Researcher: The target is a probable glutaredoxin from Megamimivirinae: MSYYMSPIVQKITGADPGTFVLFYVPECPYCQRALSTLRERNLPFKGYNINNISGNMPRLLQVLTTYSNLTGFNPYHTTKPIIFINGKFIGGMDDLAKYLDVQFTQ

The starting nanobody, numbered sequentially along its chain, is: QLQLVESGGGLVQAGGSMRLSCAASGFTFPDAYGWHRQAPGKQRELVAKILIVSTTYDDSVKGRFTISRDNTKNTVYLQMNSLKVEDTAVYYCAALVLSGGTTSQYWGQGTQVTVSS

Predicted structure:
């Protein structure tokens, strides 16, 4: 029997390689900064307004927590934005900044 | 686990060109690739790095070497032009995988590049 996968998780795992997936609300300053960062660096992304998700943030967190083994979502991450790339969880705005500046050690 | 396999090394005359390839295989997508080299008696040094947004080059190779990646093939390349004897080294492919706030770093076995005068 096929296991149904949430449309939310399909947005994460179905994105093209290298495309960021970002769950946001327009009024959130960290969300605005993350969007600006992606745009200024000309990085491909798909943004989903949490206010347009049925059940809003509580439902989003419930689904992401349910599928945390698949995406690496941290269930303690309850803030906005919520960012993924290549099917895996990055974090919020501060984590995006770290991701974009990663260095080899040695 | 992520495995990296380099290819394309060998012998080339000074002034010549060579292209190295590194295929990544495994269940994860690398967030960054690097080419490093180690000449006899020297420490391994970064030659070029490519992230999603940026590339970085050692000053000694700027304008001569170009790093690129093909995300659909999980492969990174190093195009080396205007080769010099001092470019002789073992070249290593490296990859970074970020997961759960940690960084894992993986290395290939290396490929010899020898530039003869």
């Amino acid at each position: 029997m096929s296991y149904y996968m949430s449309p939310i998780v399909q947005k994460i795992t179905g994105a093209d390689p290298g495309t960021f997936v970002l769950f946001y609300v327009p009024e959130c300053p960290y969300c605005q900064r993350a969007l600006s960062t992606l745009r200024e660096r000309n990085l491909p992304f798909k943004g989903y307004n949490i206010n347009n998700i049925s059940g809003n943030m509580p439902r989003l967190l419930q689904v992401l927590t349910t599928y945390s083994n698949l995406t690496g979502f941290n269930p303690y991450h309850t803030t906005k934005p919520i960012i993924f790339i290549n099917g895996k969880f990055i974090g919020g705005m501060d984590d995006l900044a770290k991701y974009l500046d990663v260095q080899f050690t040695q | 686990q992520l495995q990296l396999v380099e290819s394309g090394g060998g012998l080339v005359q000074a002034g010549g060109s060579m292209r190295l390839s590194c295929a990544a295989s495994g269940f994860t997508f690398p967030d960054a690739y690097g080419w490093h080299r180690q000449a006899p008696g020297k420490q391994r040094e970064l030659v070029a790095k490519i992230l999603i947004v940026s590339t970085t080059y050692d000053d000694s190779v700027k304008g001569r070497f170009t790093i690129s990646r093909d995300n659909t093939k999980n492969t990174v390349y190093l195009q080396m032009n205007s080769l010099k004897v001092e470019d002789t080294a073992v070249y290593y492919c490296a990859a970074l995988v970020l997961s759960g706030g940690t960084t894992s770093q993986y290395w290939g076995q290396g490929t010899q590049v020898t530039v003869s005068s």

Modeller: All structures and binding outcomes here come from computer predictions, and none is measured.

Researcher: The first step is Q105D in CDR3. The binder's Gln105 rests against target Phe104 and hydrogen-bonds to the backbone of target Thr105. Does the variant hold on more tightly?

Modeller: Seemingly not; its predicted grip loosens. No reliable pose emerges, so I can only infer that the shorter, charged aspartate fails to replace those contacts. The starting sequence remains the working design.

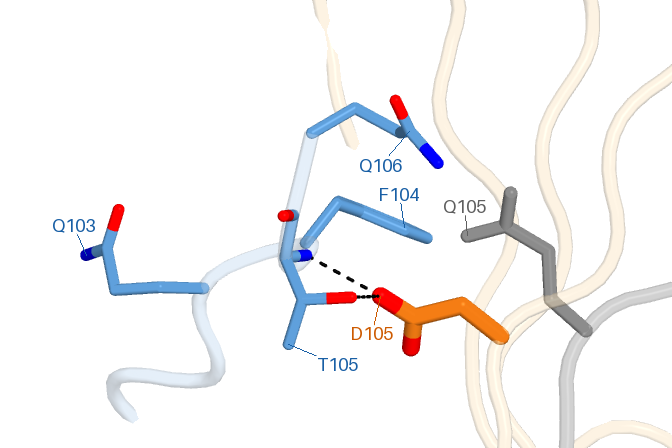
Q105D, with the old side chain gray, the new one orange, and target Gln103, Phe104, Thr105 and Gln106 blue. The close-ups each come from a single predicted structure, whose polar contacts are dashed; the text counts only contacts that most of the models share.

Researcher: In CDR1, Asp31 forms a salt bridge with target Lys88 and both touches and hydrogen-bonds to target Tyr99. Is D31I worth pursuing?

Modeller: No, it is predicted to bind worse. Its placement is uncertain, but isoleucine offers neither a charge nor a side-chain hydrogen bond, which may explain the loss.

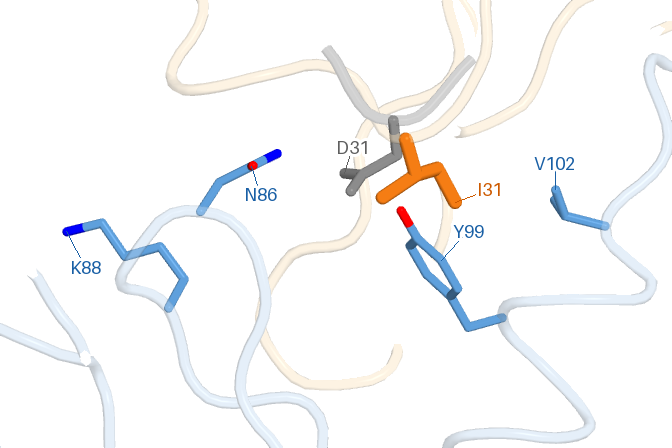
D31I beside target Asn86, Lys88, Tyr99 and Val102.

Researcher: Tyr33, also in CDR1, only grazes target Phe104. Tell me whether Y33Q gains or loses affinity.

Modeller: It loses predicted affinity, and the model settles on no dependable pose. So faint a contact hardly explains that; perhaps the ring supports the binder's own loops.

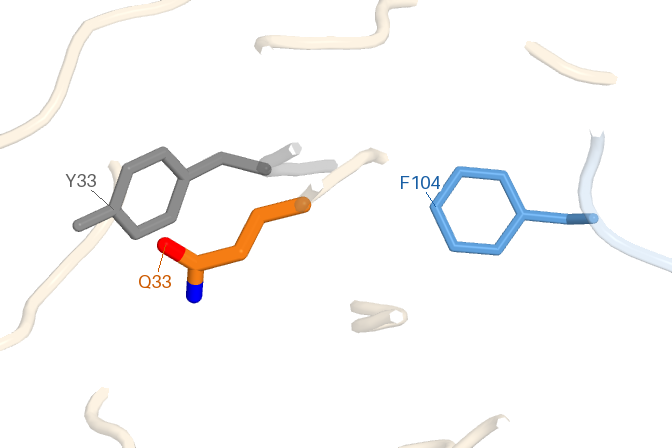
Y33Q near target Phe104.

Researcher: Leu98 in CDR3 lies against target Tyr99 and makes a backbone hydrogen bond to target Lys88. Predict the effect of L98Y on complex formation.

Modeller: It is predicted to be strongly favoured, and L98Y enters the working design. The tyrosine contacts both Ile90 and Tyr99 of the target, so its broad ring probably covers this hydrophobic patch better. Elsewhere, binder Phe29 gains contact with target Gly18, and binder Leu46 with target Phe104. Binder Asp31 loses its salt bridge to target Lys88, suggesting that this pairing is dispensable.

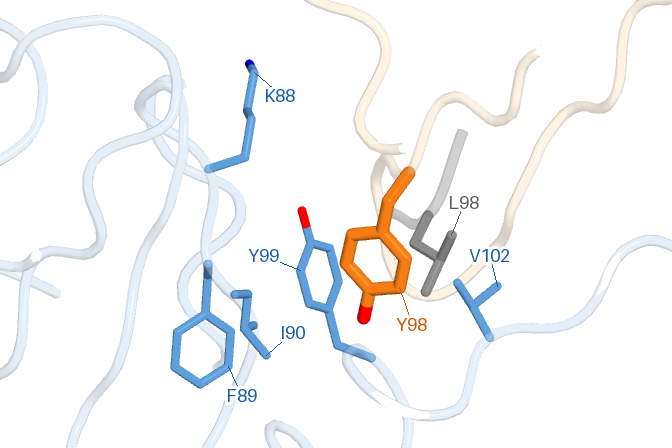
L98Y among target Lys88, Phe89, Ile90, Tyr99 and Val102.

Researcher: Val53 in CDR2 just brushes target Asn42 and Leu43. What's V53G likely to do to binding?

Modeller: Likely diminish it greatly, by the prediction. Glycine still skims target Leu43, but other contacts shift. Binder Lys49 trades its hydrogen bond to the target's Val102 backbone for one to target Gln103. Binder Ala32 meets target Phe104 while binder Leu46 leaves it, and binder Phe29 leaves target Gly18. Glycine's flexibility may unsettle a loop that positions other residues.

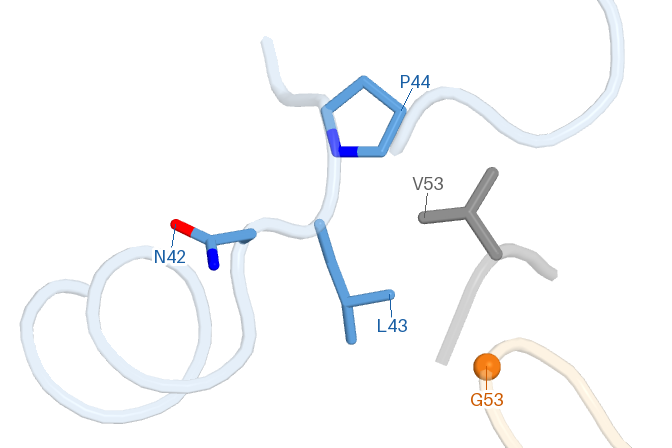
V53G beside target Asn42, Leu43 and Pro44.

Researcher: Phe29 in CDR1 sits against target Pro17, Gly18 and Asn86. Frankly, is F29P bad news for binding?

Modeller: Yes, predicted binding suffers. Proline keeps no consistent contact with the target, presumably because it lacks the phenyl ring's reach. It may also constrain the loop.

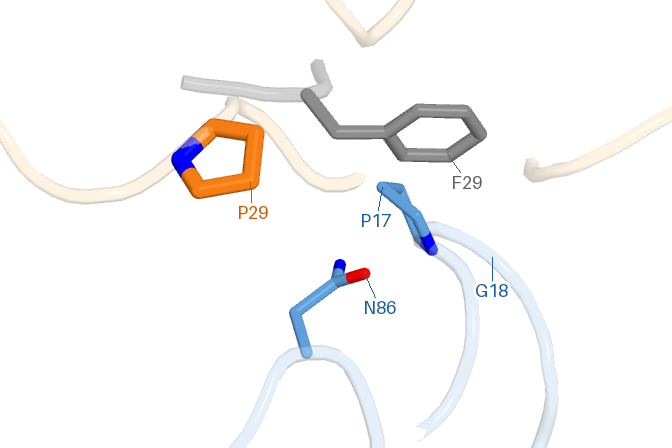
F29P with target Pro17, Gly18 and Asn86.

Researcher: F29I puts isoleucine in place of that same ring. Does this variant hold the target more tightly?

Modeller: Seemingly not; its modelled grip loosens. Isoleucine also finds no lasting contact, so hydrophobicity alone appears insufficient. A long, flat side chain probably suits these target loops better.

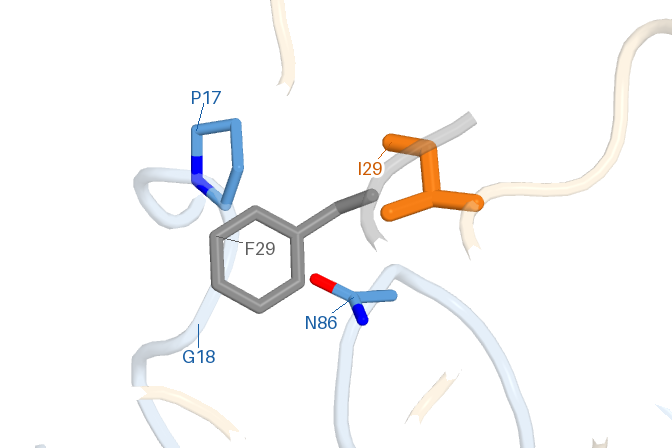
F29I beside target Pro17, Gly18 and Asn86.

Researcher: Lys49 in CDR2 hydrogen-bonds to the backbone of target Val102 and lies along target Phe104. Is K49Y worth pursuing?

Modeller: No, it is expected to bind far worse, and it yields no trustworthy pose. Lysine combines a slender hydrocarbon stem with an amine that can bond to a backbone carbonyl. A bulky, rigid ring probably cannot do both jobs here.

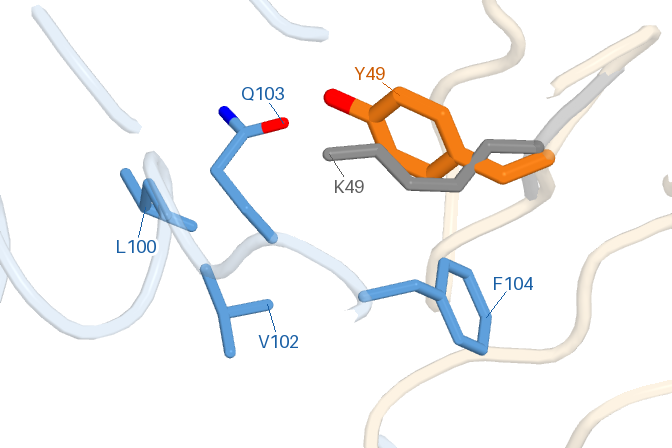
K49Y laid onto the earlier design's pose, with target Leu100, Val102, Gln103 and Phe104.

Researcher: Ala94 in CDR3 also touches target Phe104. Tell me whether A94I gains or loses affinity.

Modeller: It loses a great deal of predicted affinity. Isoleucine still touches that ring, so the contacts alone don't explain it. Crowding by the larger, branched side chain is plausible.

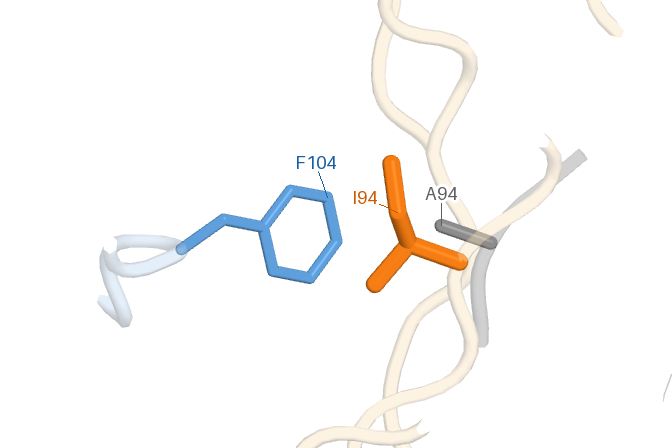
A94I next to target Phe104.

Researcher: Ser54 in CDR2 has no persistent contact with the target. Predict the effect of S54L on complex formation.

Modeller: It is predicted to be favoured, so S54L joins L98Y in the working design. Leucine reaches target Arg41 and Leu43. It probably adds buried hydrophobic surface against that leucine and the hydrocarbon portion of the arginine.

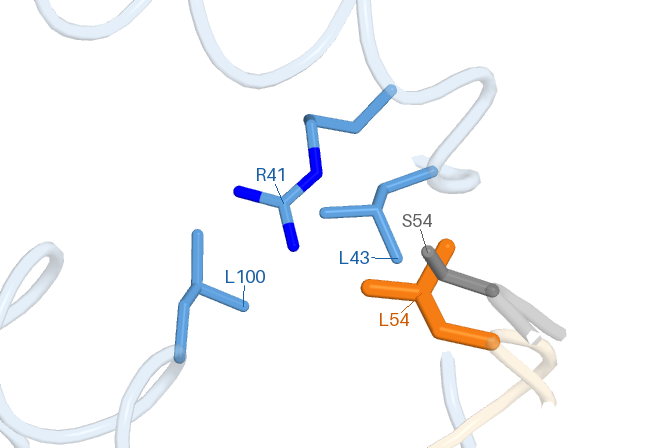
S54L with target Arg41, Leu43 and Leu100.

Researcher: The binder's Tyr98 spans target Ile90 and Tyr99. What's Y98E likely to do to binding?

Modeller: The prediction is a steep decline, with no convincing pose. Glutamate removes the ring and would bring a charge to a hydrophobic patch, where shedding its water is probably costly.

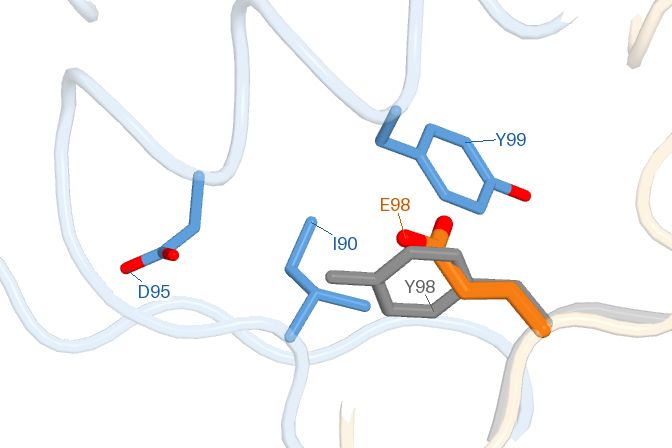
Y98E laid onto the earlier design's pose, with target Ile90, Asp95 and Tyr99.

Researcher: Binder Gln105 still touches target Phe104 and bonds to the target's Thr105 backbone. Is Q105L bad news for binding?

Modeller: Yes, computed binding suffers. Leucine contacts target Phe104 and Gln106, but its side chain cannot hydrogen-bond. The nonpolar contact apparently fails to make up for the lost amide.

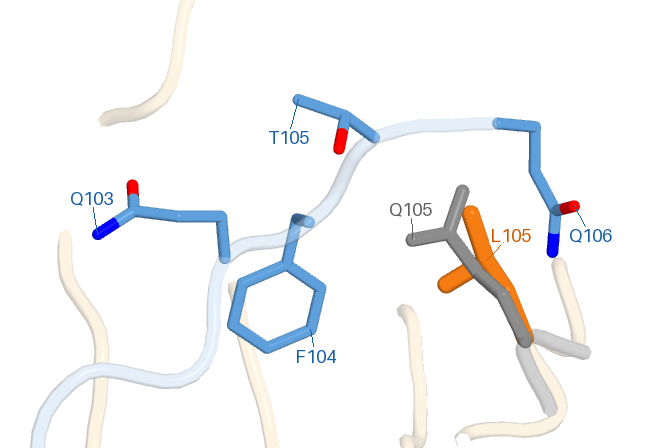
Q105L alongside target Gln103, Phe104, Thr105 and Gln106.

Researcher: Thr103 in CDR3 leans on target Val102. Does the T103W variant hold on more tightly?

Modeller: Seemingly yes; its predicted grip tightens, and the working design takes on T103W. Tryptophan keeps target Val102 and adds target Tyr99, probably because its large ring system can cover both at once.

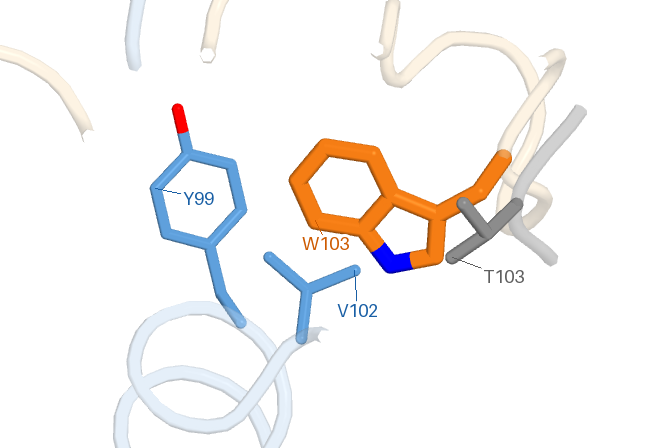
T103W with target Tyr99 and Val102.

Researcher: W103Y puts a smaller aromatic where binder Trp103 covers those two target residues. Is it worth pursuing?

Modeller: No, it is predicted to bind worse. Tyrosine keeps both contacts and adds a hydrogen bond to the target's Tyr99 backbone, while binder Arg44 meets target Gln106. Those gains don't explain the decline; tryptophan's broader surface may matter more.

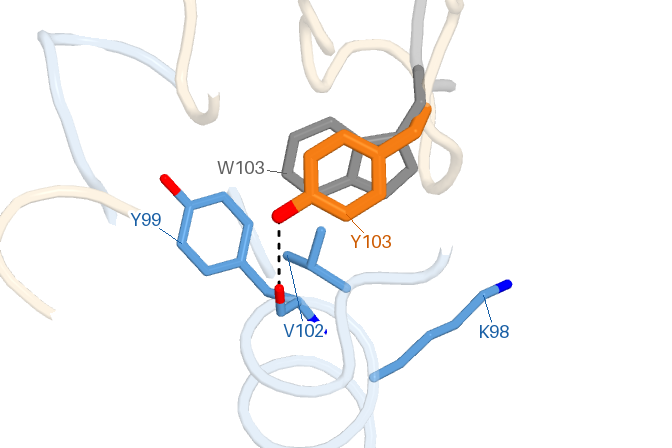
W103Y near target Lys98, Tyr99 and Val102.

Researcher: Back to binder Ala94, against target Phe104. Tell me whether A94S gains or loses affinity.

Modeller: Neither; predicted affinity is about the same, and alanine stays. Serine keeps the contact, and binder Gln105 gains a hydrogen bond to target Thr105. Taken with A94I, this suggests that size matters more than polarity here.

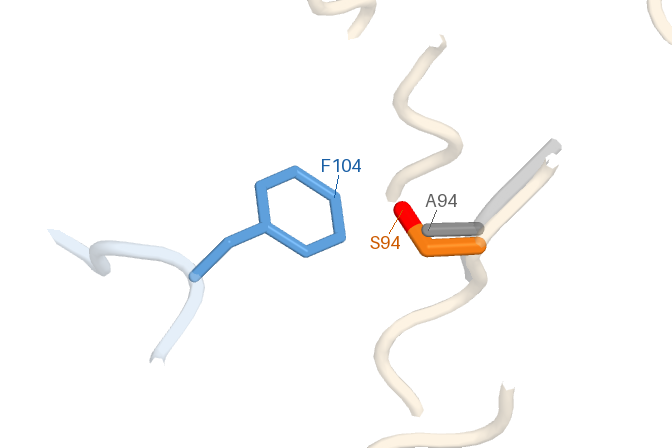
A94S next to target Phe104.

Researcher: Binder Trp103 bridges target Tyr99 and Val102. Predict the effect of W103V on complex formation.

Modeller: It is predicted to be disfavoured. Valine, like the original threonine, reaches only target Val102, and binder Tyr98 loses contact with target Ile90. The large ring may both cover the target and steady its CDR3 neighbour.

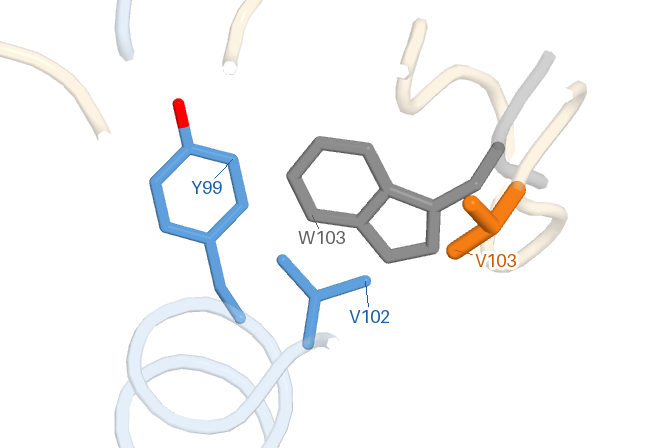
W103V beside target Tyr99 and Val102.

Researcher: Leu96 in CDR3 nestles against target Val102 and Phe104. What's L96A likely to do to binding?

Modeller: It is expected to diminish it. Alanine retains only target Phe104, and binder Leu46 loses its contact with that ring. Trimming the leucine probably leaves a gap in the hydrophobic cluster.

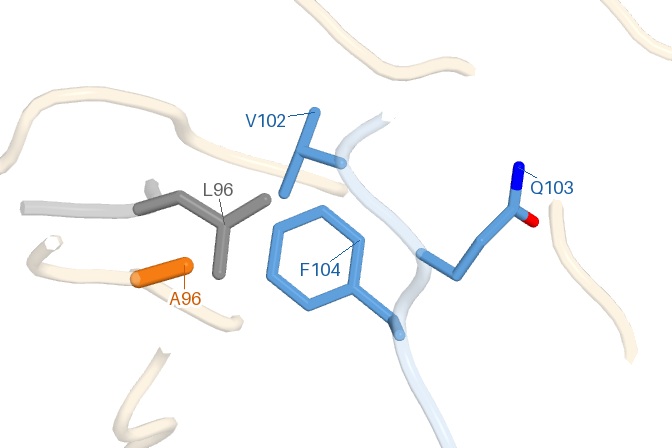
L96A with target Val102, Gln103 and Phe104.

Researcher: Y98I keeps a hydrophobic side chain where binder Tyr98 meets target Ile90 and Tyr99. Is that bad news for binding?

Modeller: Yes, modelled binding suffers. Isoleucine touches target Lys88 and Tyr99, with a backbone hydrogen bond to the former, but misses target Ile90, as leucine does. Binder Phe29 also loses target Pro17 and Gly18, and binder Ile52 loses target Leu43. Tyrosine's reach may help seat the whole nanobody.

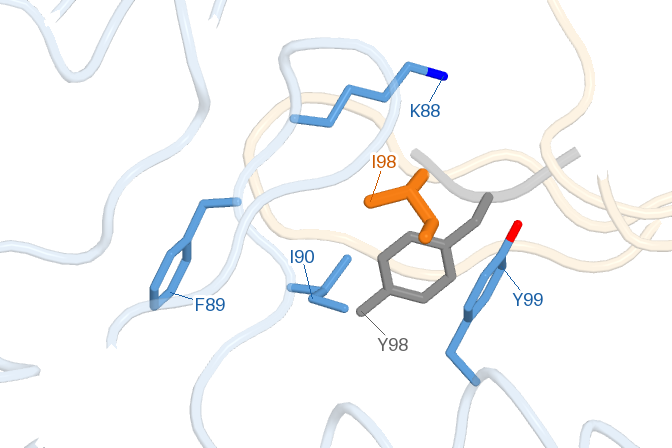
Y98I among target Lys88, Phe89, Ile90 and Tyr99.

Researcher: Binder Gln105 now touches target Phe104 and Thr105, still bonding to the latter's backbone. Does Q105Y hold on more tightly?

Modeller: Seemingly not; its predicted grip loosens. Tyrosine bonds to the target's Gln103 backbone instead and touches target Phe104 and Gln106. Target Phe104 gains binder Ala32 but loses binder Ala94, and binder Leu96 loses target Val102. The ring seems to disturb nearby packing while giving up glutamine's particular hydrogen bond.

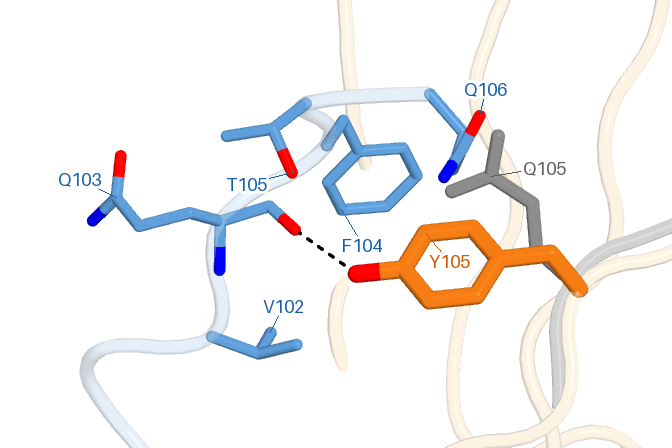
Q105Y alongside target Val102, Gln103, Phe104, Thr105 and Gln106.

Researcher: Which design ranks best overall?

Modeller: The one carrying the mutations S54L, L98Y and T103W, which has a confidently modelled interface and is predicted to bind far better than the start: QLQLVESGGGLVQAGGSMRLSCAASGFTFPDAYGWHRQAPGKQRELVAKILIVLTTYDDSVKGRFTISRDNTKNTVYLQMNSLKVEDTAVYYCAALVYSGGTWSQYWGQGTQVTVSS

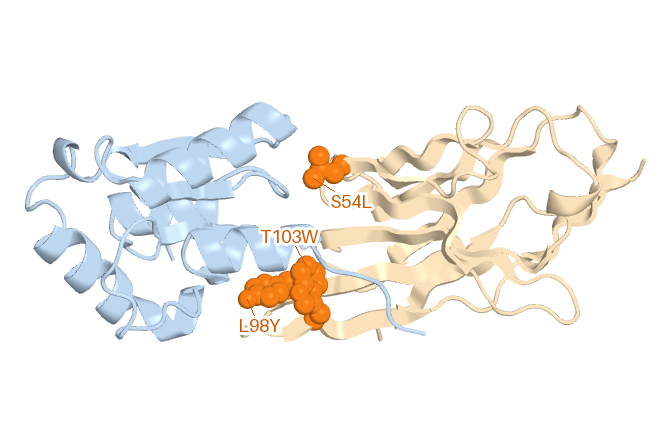
The whole final complex, with the target pale blue, the binder pale orange and the side chains that differ from the start as orange spheres.

Researcher: What does this target want from a binder?

Modeller: The predictions favor close hydrophobic packing around the target's Tyr99, Val102 and Phe104. Large aromatics suit the first two: binder Tyr98 links target Tyr99 to Ile90, and binder Trp103 links it to Val102. Target Phe104 is surrounded by the binder's His36, Leu46, Lys49, Ala94, Leu96 and Gln105. There, position 94 does best small, 96 benefits from leucine's bulk, and Lys49 and Gln105 supply hydrogen bonds to the target's backbone.

Further out, they favor an aromatic at binder position 29 against target Pro17, Gly18 and Asn86, and aspartate at 31 to hydrogen-bond with target Asn86 and Tyr99. CDR2 contributes hydrophobic side chains at 51, 52 and 54, the last reaching target Arg41 and Leu43.

In the binder, they argue most strongly against glycine at 53, bulk at 94, tyrosine at 49 and glutamate at 98. They also favor keeping the binder's Val53 and Tyr33, which appear to matter despite scarcely touching the target.